# Side-chain swaps in a nanobody modelled against PurS

The starting design was a 125-residue nanobody, modelled with all three CDR loops against a site made largely of β-strands. Its target was the phosphoribosylformylglycinamidine synthase subunit PurS from candidate-phyla bacteria, possibly a single domain of that protein. Every structure and binding effect described here was predicted by computation, not measured.

Target sequence: MFKVKIYISLKEGVADPQGITIKNALDSLGYSGVERVRYGKYLQVYLKNSDKKKLQKKIDDMCKKILVNPVIESYEYEIEEVK

Starting nanobody: QVQLQESGGGTVQPGGSLKLSCSAAPELTLSDYAMGWFRQAPGQEREFVAGIRLIGGKTYYADSVKGRFTISRDNAMNAVYLQMNSVKAEDTAVYYCAASKAWFKSDKDYVVDYWGQGTQVTVSS

The two are predicted to dock like this:
Amino acid sequence: MFKVKIYISLKEGVADPQGITIKNALDSLGYSGVERVRYGKYLQVYLKNSDKKKLQKKIDDMCKKILVNPVIESYEYEIEEVK
Amino acid sequence: QVQLQESGGGTVQPGGSLKLSCSAAPELTLSDYAMGWFRQAPGQEREFVAGIRLIGGKTYYADSVKGRFTISRDNAMNAVYLQMNSVKAEDTAVYYCAASKAWFKSDKDYVVDYWGQGTQVTVSS
Repeated sequence: MFKVKIYISLKEGVADPQGITIKNALDSLGYSGVERVRYGKYLQVYLKNSDKKKLQKKIDDMCKKILVNPVIESYEYEIEEVK
Repeated sequence: QVQLQESGGGTVQPGGSLKLSCSAAPELTLSDYAMGWFRQAPGQEREFVAGIRLIGGKTYYADSVKGRFTISRDNAMNAVYLQMNSVKAEDTAVYYCAASKAWFKSDKDYVVDYWGQGTQVTVSS
């Protein structure tokens, strides 16, 4: 079985309303030195064993079609074999 | 069609330094990829050298190059670099830049989306 850790973030230059809201809250609570907060998504997808090339193609397809908005988000993933 | 191109290869003496660069065609934005450097010596399998994650910018190195090589990226220049210090004869190889959305912790299991053309590094006295 493969555990796929998918890290999703907004592209450079894309507005991040959730990150801005969190930064404003941190500023209001008196935390100094917070320059920027970036909000993102983290997914763990468990897949049955297959050829690693086929697995990569499936994960990329899932990301492009459903998990990630490719216009405003970037993604990367780490594949780990688990028992 | 060339998507990634390495430069900066050449001959260097043992203990010396060399900086490799990797640039991309305009349609390929490197800030959207995890980036890596691989190398292949004659008669050997291509092996992982260094990687830099997309998110958080964490760097990873093969044990054979830890403390000697540094990977970095410059998103404004759309480029990735490999600083090679304290080079050894065993570092002689063709060095390849790679861009990928997928990252495996094991060295040979990387599934790379784009490979560069390769640049020769030769360590000789």

Residues are numbered sequentially along each chain, not by an antibody scheme. In the binder's CDR1, Asp32 formed a salt bridge with target Lys11. In CDR2, Arg53 paired with target Glu78, while the backbones of Leu54 and Ile55 hydrogen-bonded to target Glu76. CDR3 ran alongside a target strand, with Lys101 and Trp103 both bonded to target Tyr77, main chain to main chain. The later part of that loop met the target helix bearing Lys52, Gln56 and Asp60.

Each mutant was built from and compared with the incumbent, the best design up to that point.

## 1. p.Lys101Gly

The CDR3 swap p.Lys101Gly ranked worse than the starting design. Lys101 had rested against target Tyr75 while its backbone bonded to target Tyr77, but the mutant could not be placed reliably on the target. Glycine removes the side chain and makes the backbone more flexible, and either change may have loosened this stretch of the loop.

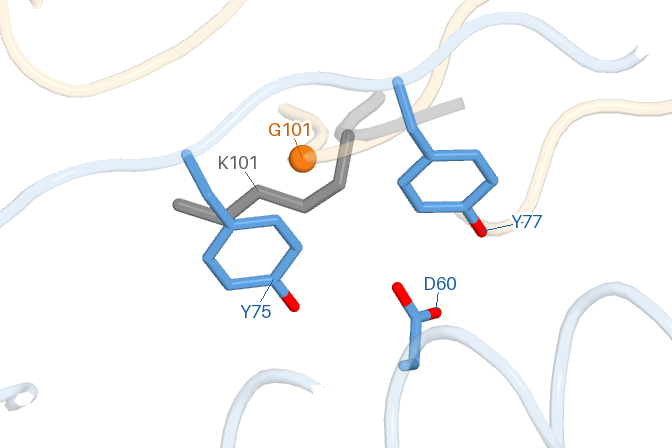
The p.Lys101Gly site with target Asp60, Tyr75 and Tyr77, showing the old side chain in gray, the new residue in orange and target residues in blue. Throughout, dashed lines are the polar contacts of just the one model drawn; only those that persist from model to model count as bonds in the text.

## 2. p.Asp32Ile/p.Lys101Ser/p.Phe104Leu

This mutant came out behind in the prediction, and its position on the target was uncertain. Isoleucine could reproduce neither the salt bridge from Asp32 to target Lys11 nor its hydrogen bond to target Ser74. Serine offered less surface than Lys101 to target Tyr75, and leucine replaced a ring that had lain against target Lys52 and Ile79. Any of these changes could have contributed.

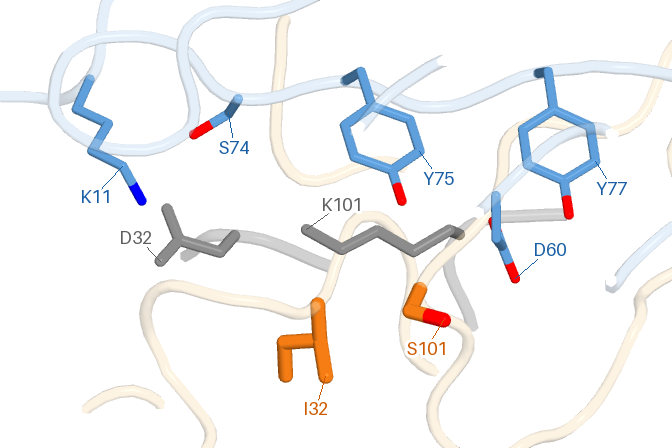
The swaps p.Lys101Ser and p.Asp32Ile, overlaid on the earlier design's pose, with target Lys11, Ser74, Tyr75 and Tyr77.

## 3. p.Ala34Pro

With p.Ala34Pro in CDR1, the design ranked far better and became the incumbent. Alanine had only grazed target Glu76, whereas proline packed against it. CDR3 also adjusted: Val111 gained contact with target Lys53, Trp103 lost its backbone bond to target Ile79, and Phe104 left target Lys52 and Ile79. Proline may have both filled space and restrained the binder's backbone, since the contacts alone hardly explained so large a gain.

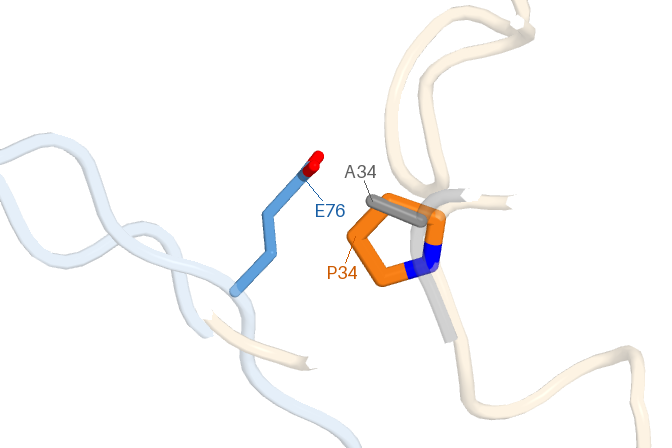
The p.Ala34Pro swap beside target Glu76.

## 4. p.Ser31Asn/p.Asp32Arg/p.Tyr110Lys

These swaps left the mutant far behind the Pro34 incumbent in the prediction. No dependable arrangement of the complex emerged. Arginine put a positive charge where Asp32 had paired with target Lys11, making repulsion plausible. The mutant also gave up Tyr110, which had lain against target Gln56 and Ile79 and bonded to the latter's backbone. Ser31 had merely brushed target Glu12, though its share of the loss could not be separated.

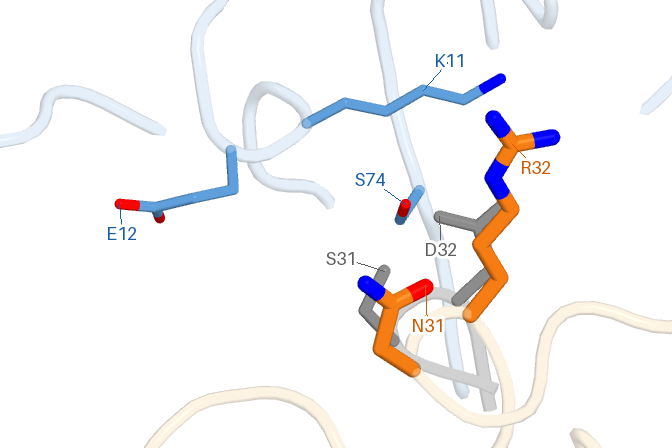
The swaps p.Asp32Arg and p.Ser31Asn with target Lys11, Glu12 and Ser74.

## 5. p.Lys101Arg/p.Ala102Ser/p.Asp109Thr

Together, these CDR3 swaps ranked worse than the incumbent. Each nevertheless added hydrogen bonding: Arg101 to the backbone of target Tyr75, Ser102 to target Gln56, and Thr109 to target Lys52. Packing on the target's tyrosines persisted, so the contacts did not account for the decline. Exposed polar groups must give up bonds to water when they pair, which may have left little net benefit.

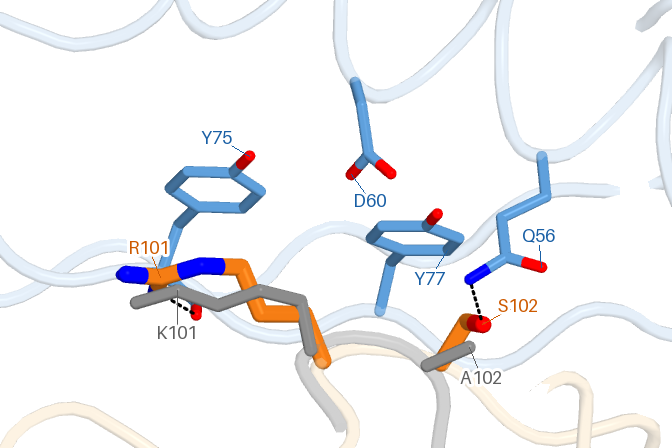
The swaps p.Lys101Arg and p.Ala102Ser with target Gln56, Asp60, Tyr75 and Tyr77.

## 6. p.Asp32Glu/p.Val111Lys/p.Asp113Leu

The prediction put this combination behind the incumbent. Glu32 kept the salt bridge to target Lys11 but lost the hydrogen bond to target Ser74, and the binder's framework Asn75 lost its bond to target Glu12. Lys111 leaned on target Gln56, where valine had leaned on target Lys53. Leu113 removed a negative charge near target Asp60 but found no lasting partner. The lost hydrogen bonds may have mattered, although no swap was tested alone.

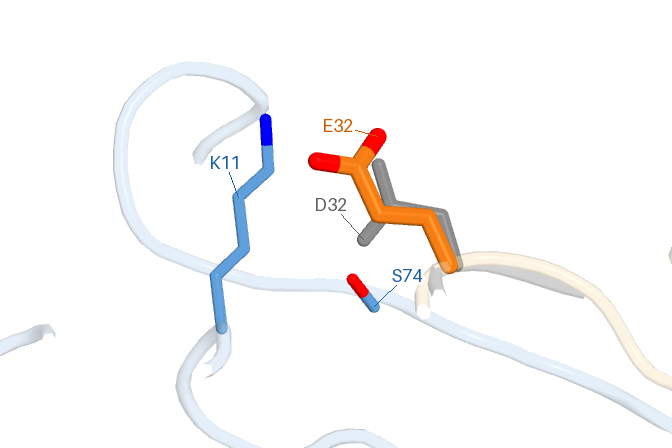
The p.Asp32Glu swap beside target Lys11 and Ser74.

## 7. p.Lys101Leu

The swap p.Lys101Leu ranked about level with the incumbent and was not kept. Like lysine, leucine lay against target Tyr75 and Tyr77 and preserved the backbone bond to the latter, although binder Leu54 lost contact with target Tyr75. Set beside the glycine result, this suggested that position 101 depended more on hydrocarbon bulk than on positive charge.

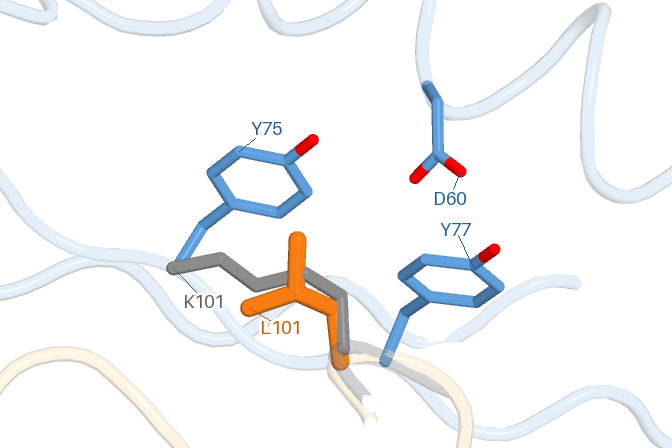
The p.Lys101Leu swap with target Asp60, Tyr75 and Tyr77.

## 8. p.Asp109Glu

Lengthening a CDR3 acid through p.Asp109Glu left the ranking essentially unchanged, and the incumbent stayed. Aspartate had scarcely reached target Lys52, whereas glutamate formed a salt bridge with it. The cost of ordering and desolvating two flexible side chains may have cancelled their attraction.

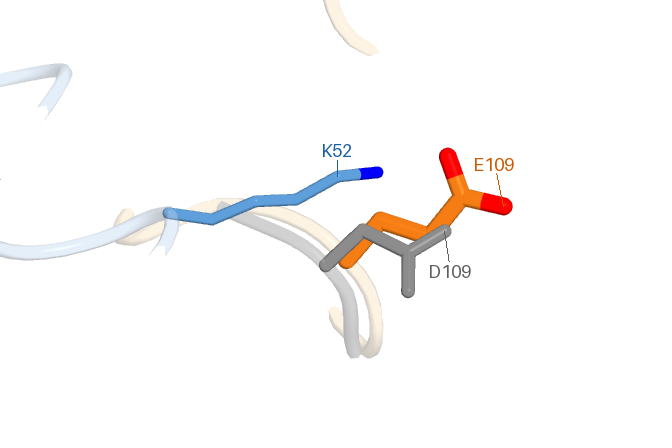
The p.Asp109Glu swap beside target Lys52.

## 9. p.Ser31Ile/p.Pro34Val/p.Arg53Phe

This mutant ranked far worse, and its placement on the target was unresolved. In the incumbent, Arg53 had formed salt bridges with target Glu76 and Glu78, an acidic patch that phenylalanine could not complement. Valine also displaced the proline that had proved favorable beside target Glu76, while isoleucine replaced the marginal Ser31. Losing the charge and losing the proline were both credible causes.

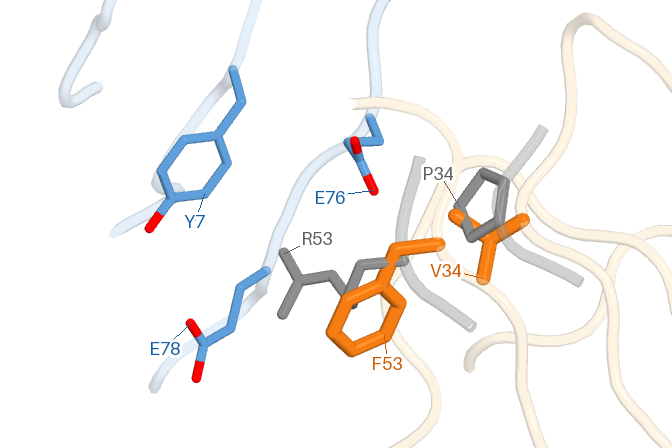
The swaps p.Arg53Phe and p.Pro34Val with target Tyr7, Glu76 and Glu78.

## 10. p.Asp109Asn

The p.Asp109Asn mutant came out roughly even in the prediction and was set aside. Asparagine, similar in shape to aspartate but neutral, made the same glancing contact with target Lys52. The negative charge at binder position 109 therefore appeared to contribute little.

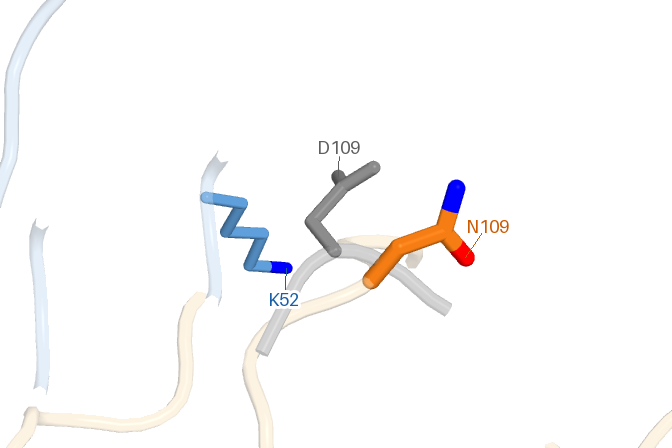
The p.Asp109Asn swap beside target Lys52.

## 11. p.Ser31Pro/p.Leu54Ile/p.Val111Ala

A worse ranking followed these swaps, one in each CDR. Leu54 had spread across target Ser74, Tyr75 and Glu76, but isoleucine held only the last of these. Ala111 kept its backbone bond to target Gln56 without reaching target Lys53, and Pro31 made no persistent contact. Binder Ile55 and Asn75 also lost packing on target Ile8 and Glu12, respectively. Thinner packing across the site was a likely explanation.

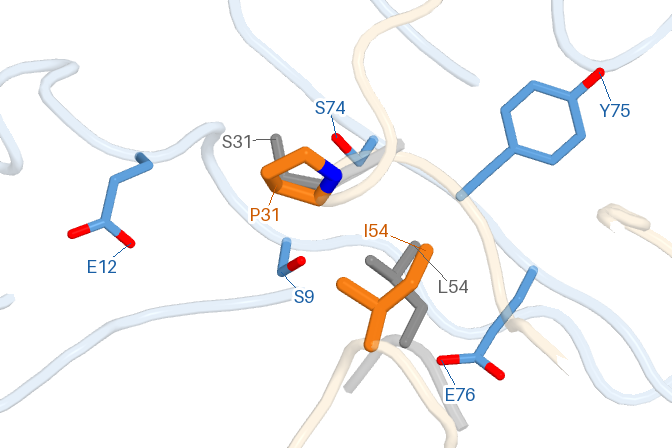
The swaps p.Leu54Ile and p.Ser31Pro with target Ser9, Glu12, Ser74, Tyr75 and Glu76.

## 12. p.Asp113Asn

Neutralizing a CDR3 acid with p.Asp113Asn made no appreciable difference to the ranking, so aspartate was retained. It had sat near the similarly charged target Asp60, which asparagine only skimmed. The apparent repulsion was probably weak, perhaps because water screened it.

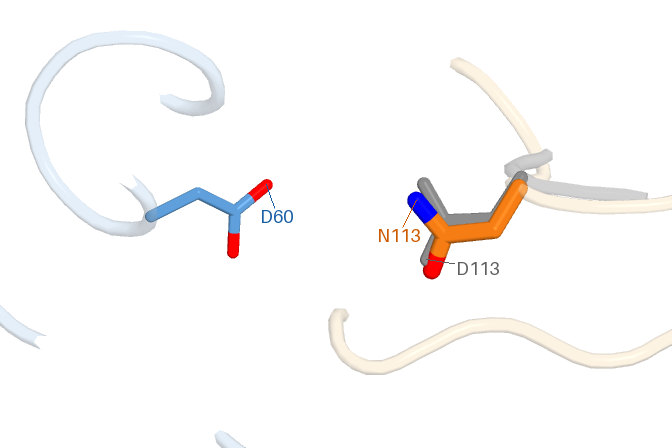
The p.Asp113Asn swap beside target Asp60.

## 13. p.Asp109Ser

The swap p.Asp109Ser came out behind in the prediction. Serine touched target Lys52 as lightly as aspartate had. Elsewhere, binder Lys101 and Trp103 gained bonds to the backbones of target Tyr75 and Ile79, respectively, and Phe104 returned to target Lys52. These contacts did not explain the result. Lost charge was also an unlikely cause, because asparagine had been tolerated.

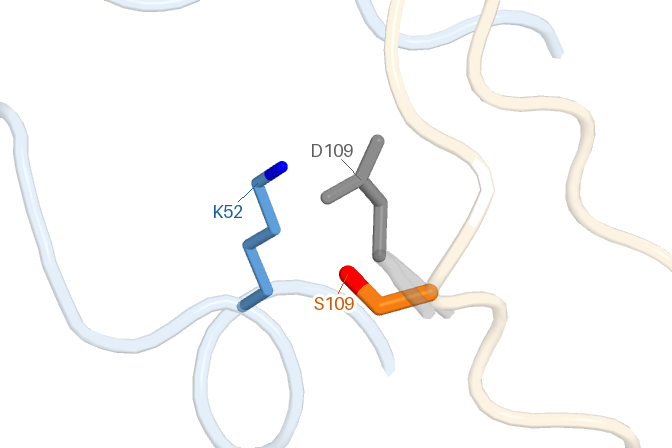
The p.Asp109Ser swap beside target Lys52.

## 14. p.Pro34Leu/p.Leu54Tyr/p.Ile55Phe

With these larger side chains, the mutant ranked far worse. It had no trustworthy modelled position from which to read new contacts. All three original residues had engaged target Glu76, and Ile55 had also covered target Tyr7, Ile8 and Ser9. The aromatic rings may have crowded this closely fitted region, and removing Pro34 may have carried its own cost.

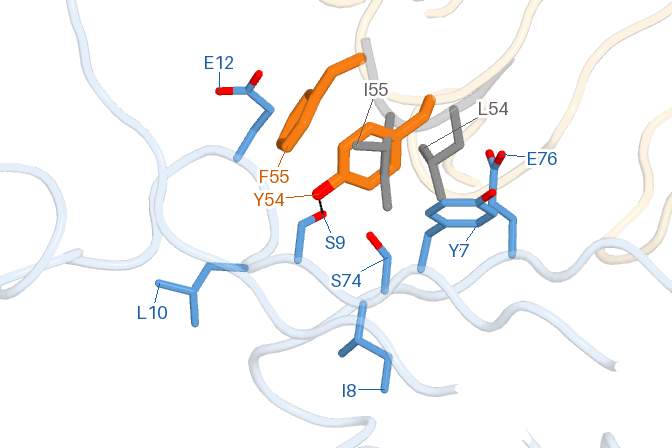
The swaps p.Leu54Tyr and p.Ile55Phe with target Tyr7, Ile8, Ser9, Ser74 and Glu76.

## 15. p.Trp103Tyr

The CDR3 swap p.Trp103Tyr came out ahead in the prediction and joined Pro34 in a new incumbent. Tryptophan had packed against target Glu78. Tyrosine extended that packing to target Tyr7, Glu76 and Tyr77, hydrogen-bonded to target Glu78 and kept the backbone pairing. Target Glu78 exchanged its salt bridge with binder Arg53 for one with binder Lys105, and Ile55 settled against target Glu76. A smaller ring with a hydroxyl group seemed to suit the acidic surface in this version of the loop.

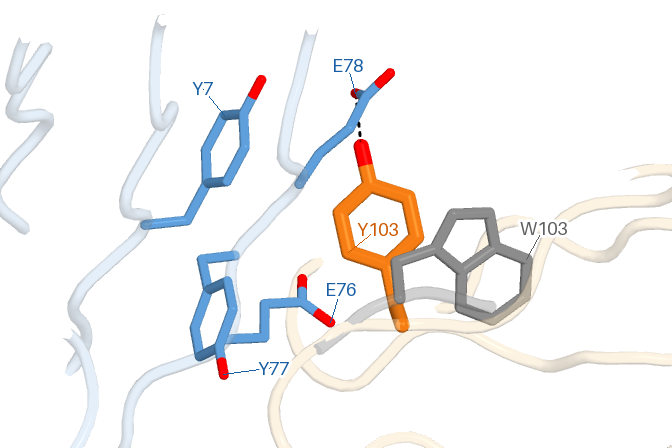
The p.Trp103Tyr swap with target Tyr7, Glu76, Tyr77 and Glu78.

## 16. p.Lys101Arg/p.Ala102Leu/p.Tyr103Trp

This mutant, which restored tryptophan at position 103, ranked better and became the incumbent. Ala102 had touched only target Tyr77, whereas leucine reached from target Gln56 in the helix to target Tyr77, Glu78 and Ile79 in the strand. Arg101 added a bond to the backbone of target Tyr75. Trp103 kept the main-chain pairing but lost tyrosine's side-chain contacts, and contacts also shifted around binder Asp32, Arg53 and Ile55.

Leucine's wider packing was a plausible source of the gain, particularly as Arg101 had also appeared in the lower-ranked mutant 5. No mutant isolated Leu102, however, so the credit belonged to the combination.

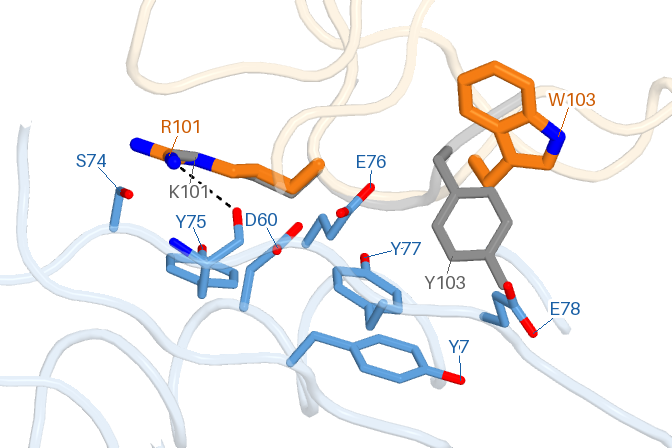
The swaps p.Lys101Arg and p.Tyr103Trp with target Tyr7, Asp60 and Ser74 through Glu78.

## 17. p.Val111Leu

The p.Val111Leu mutant was about tied with the incumbent in the prediction and was not carried forward. Leucine retained the backbone bond to target Gln56 and added packing against target Lys53. Extra contact with a flexible lysine apparently offered little.

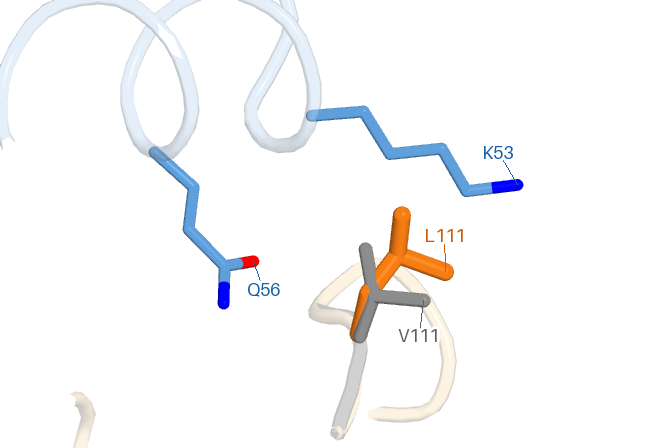
The p.Val111Leu swap beside target Lys53 and Gln56.

## 18. p.Trp103Tyr

Repeated next to Arg101 and Leu102, p.Trp103Tyr ranked worse, and tryptophan stayed. Tyrosine again lay along target Glu76 to Glu78 and bonded to the latter, whose salt bridge again moved from binder Arg53 to Lys105. This time the ring did not pack against target Tyr7, Arg53 lost its packing on target Glu78, and Lys105 lost a bond to the backbone of target Ile79. These differences may explain why the same swap had opposite effects in two versions of the loop.

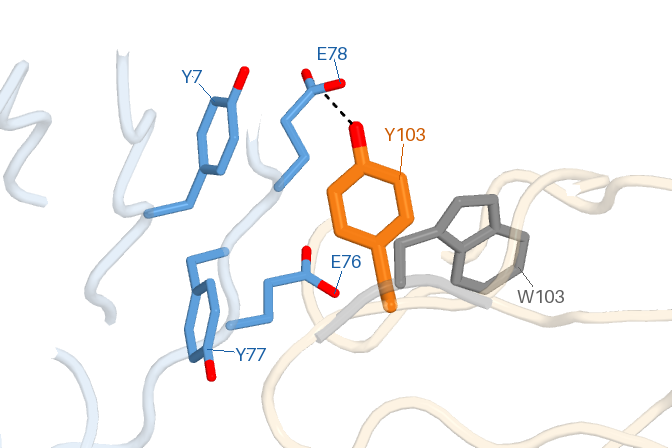
The p.Trp103Tyr swap among target Tyr7, Glu76, Tyr77 and Glu78.

## 19. p.Ser31Asp/p.Leu102Ser/p.Asp109Thr

This combination fell far behind in the prediction. Ser102 hydrogen-bonded to target Gln56 but lacked leucine's reach to target Glu78 and Ile79. Thr109 bonded to target Lys52, while Asp31 found no stable partner. Binder Asp32 and Leu54 also lost some packing, although Arg53 and Phe104 gained some. As in mutant 5, new hydrogen bonds from Ser102 and Thr109 accompanied a decline. Losing leucine's bulk probably contributed, but the other swaps could not be excluded.

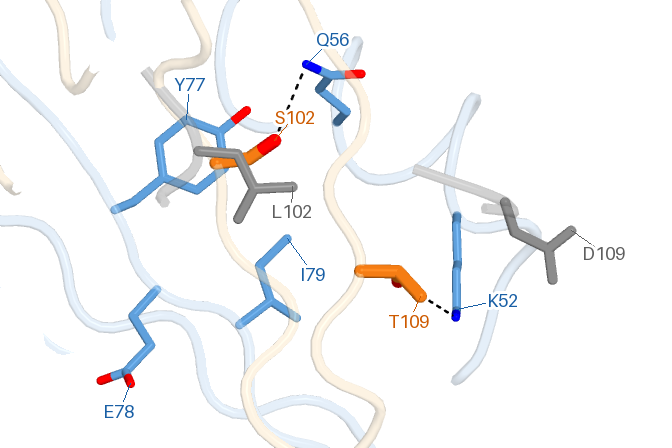
The swaps p.Leu102Ser and p.Asp109Thr with target Lys52, Gln56, Tyr77, Glu78 and Ile79.

## The resulting design

The best design overall was mutant 16, which differed from the start by p.Ala34Pro/p.Lys101Arg/p.Ala102Leu. It ranked far better than the starting nanobody, and its interface was predicted with moderate confidence.

Final nanobody: QVQLQESGGGTVQPGGSLKLSCSAAPELTLSDYPMGWFRQAPGQEREFVAGIRLIGGKTYYADSVKGRFTISRDNAMNAVYLQMNSVKAEDTAVYYCAASRLWFKSDKDYVVDYWGQGTQVTVSS

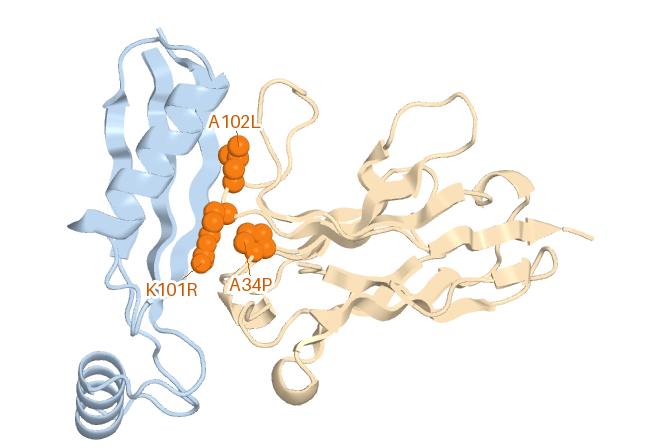
The whole final complex, with the target in pale blue, the binder in pale orange and side chains that differ from the start as orange spheres.

## What the predictions favored

The predictions favored a binder that fitted closely along the target strand from Ser74 to Ile79. Around target Glu76, this meant proline at binder position 34, the clearest single gain, together with aliphatic Leu54 and Ile55. The best design also retained an acid at position 32 facing target Lys11, and Arg53 facing target Glu76 and Glu78. Positions 32, 53, 54 and 55 were changed only in combinations, all of which ranked lower.

In CDR3, the preferred designs kept their backbone pairing with target Tyr77. Position 101 suited a side chain long enough to lie on the target's tyrosines, such as lysine, leucine or arginine. The best combination placed Arg101 beside a hydrophobic Leu102 spanning strand and helix. The preferred aromatic at 103 depended on those neighbors: tyrosine with Lys101 and Ala102, but tryptophan with Arg101 and Leu102.

The predictions disfavored glycine at binder position 101 and serine at 109. With less certainty, they also argued against charge reversal at 32, loss of Arg53 or Tyr110, aromatic rings at 54 and 55, and serine at 102. Along the target helix, adding a salt bridge from binder position 109, enlarging 111 or neutralizing 113 brought no predicted advantage.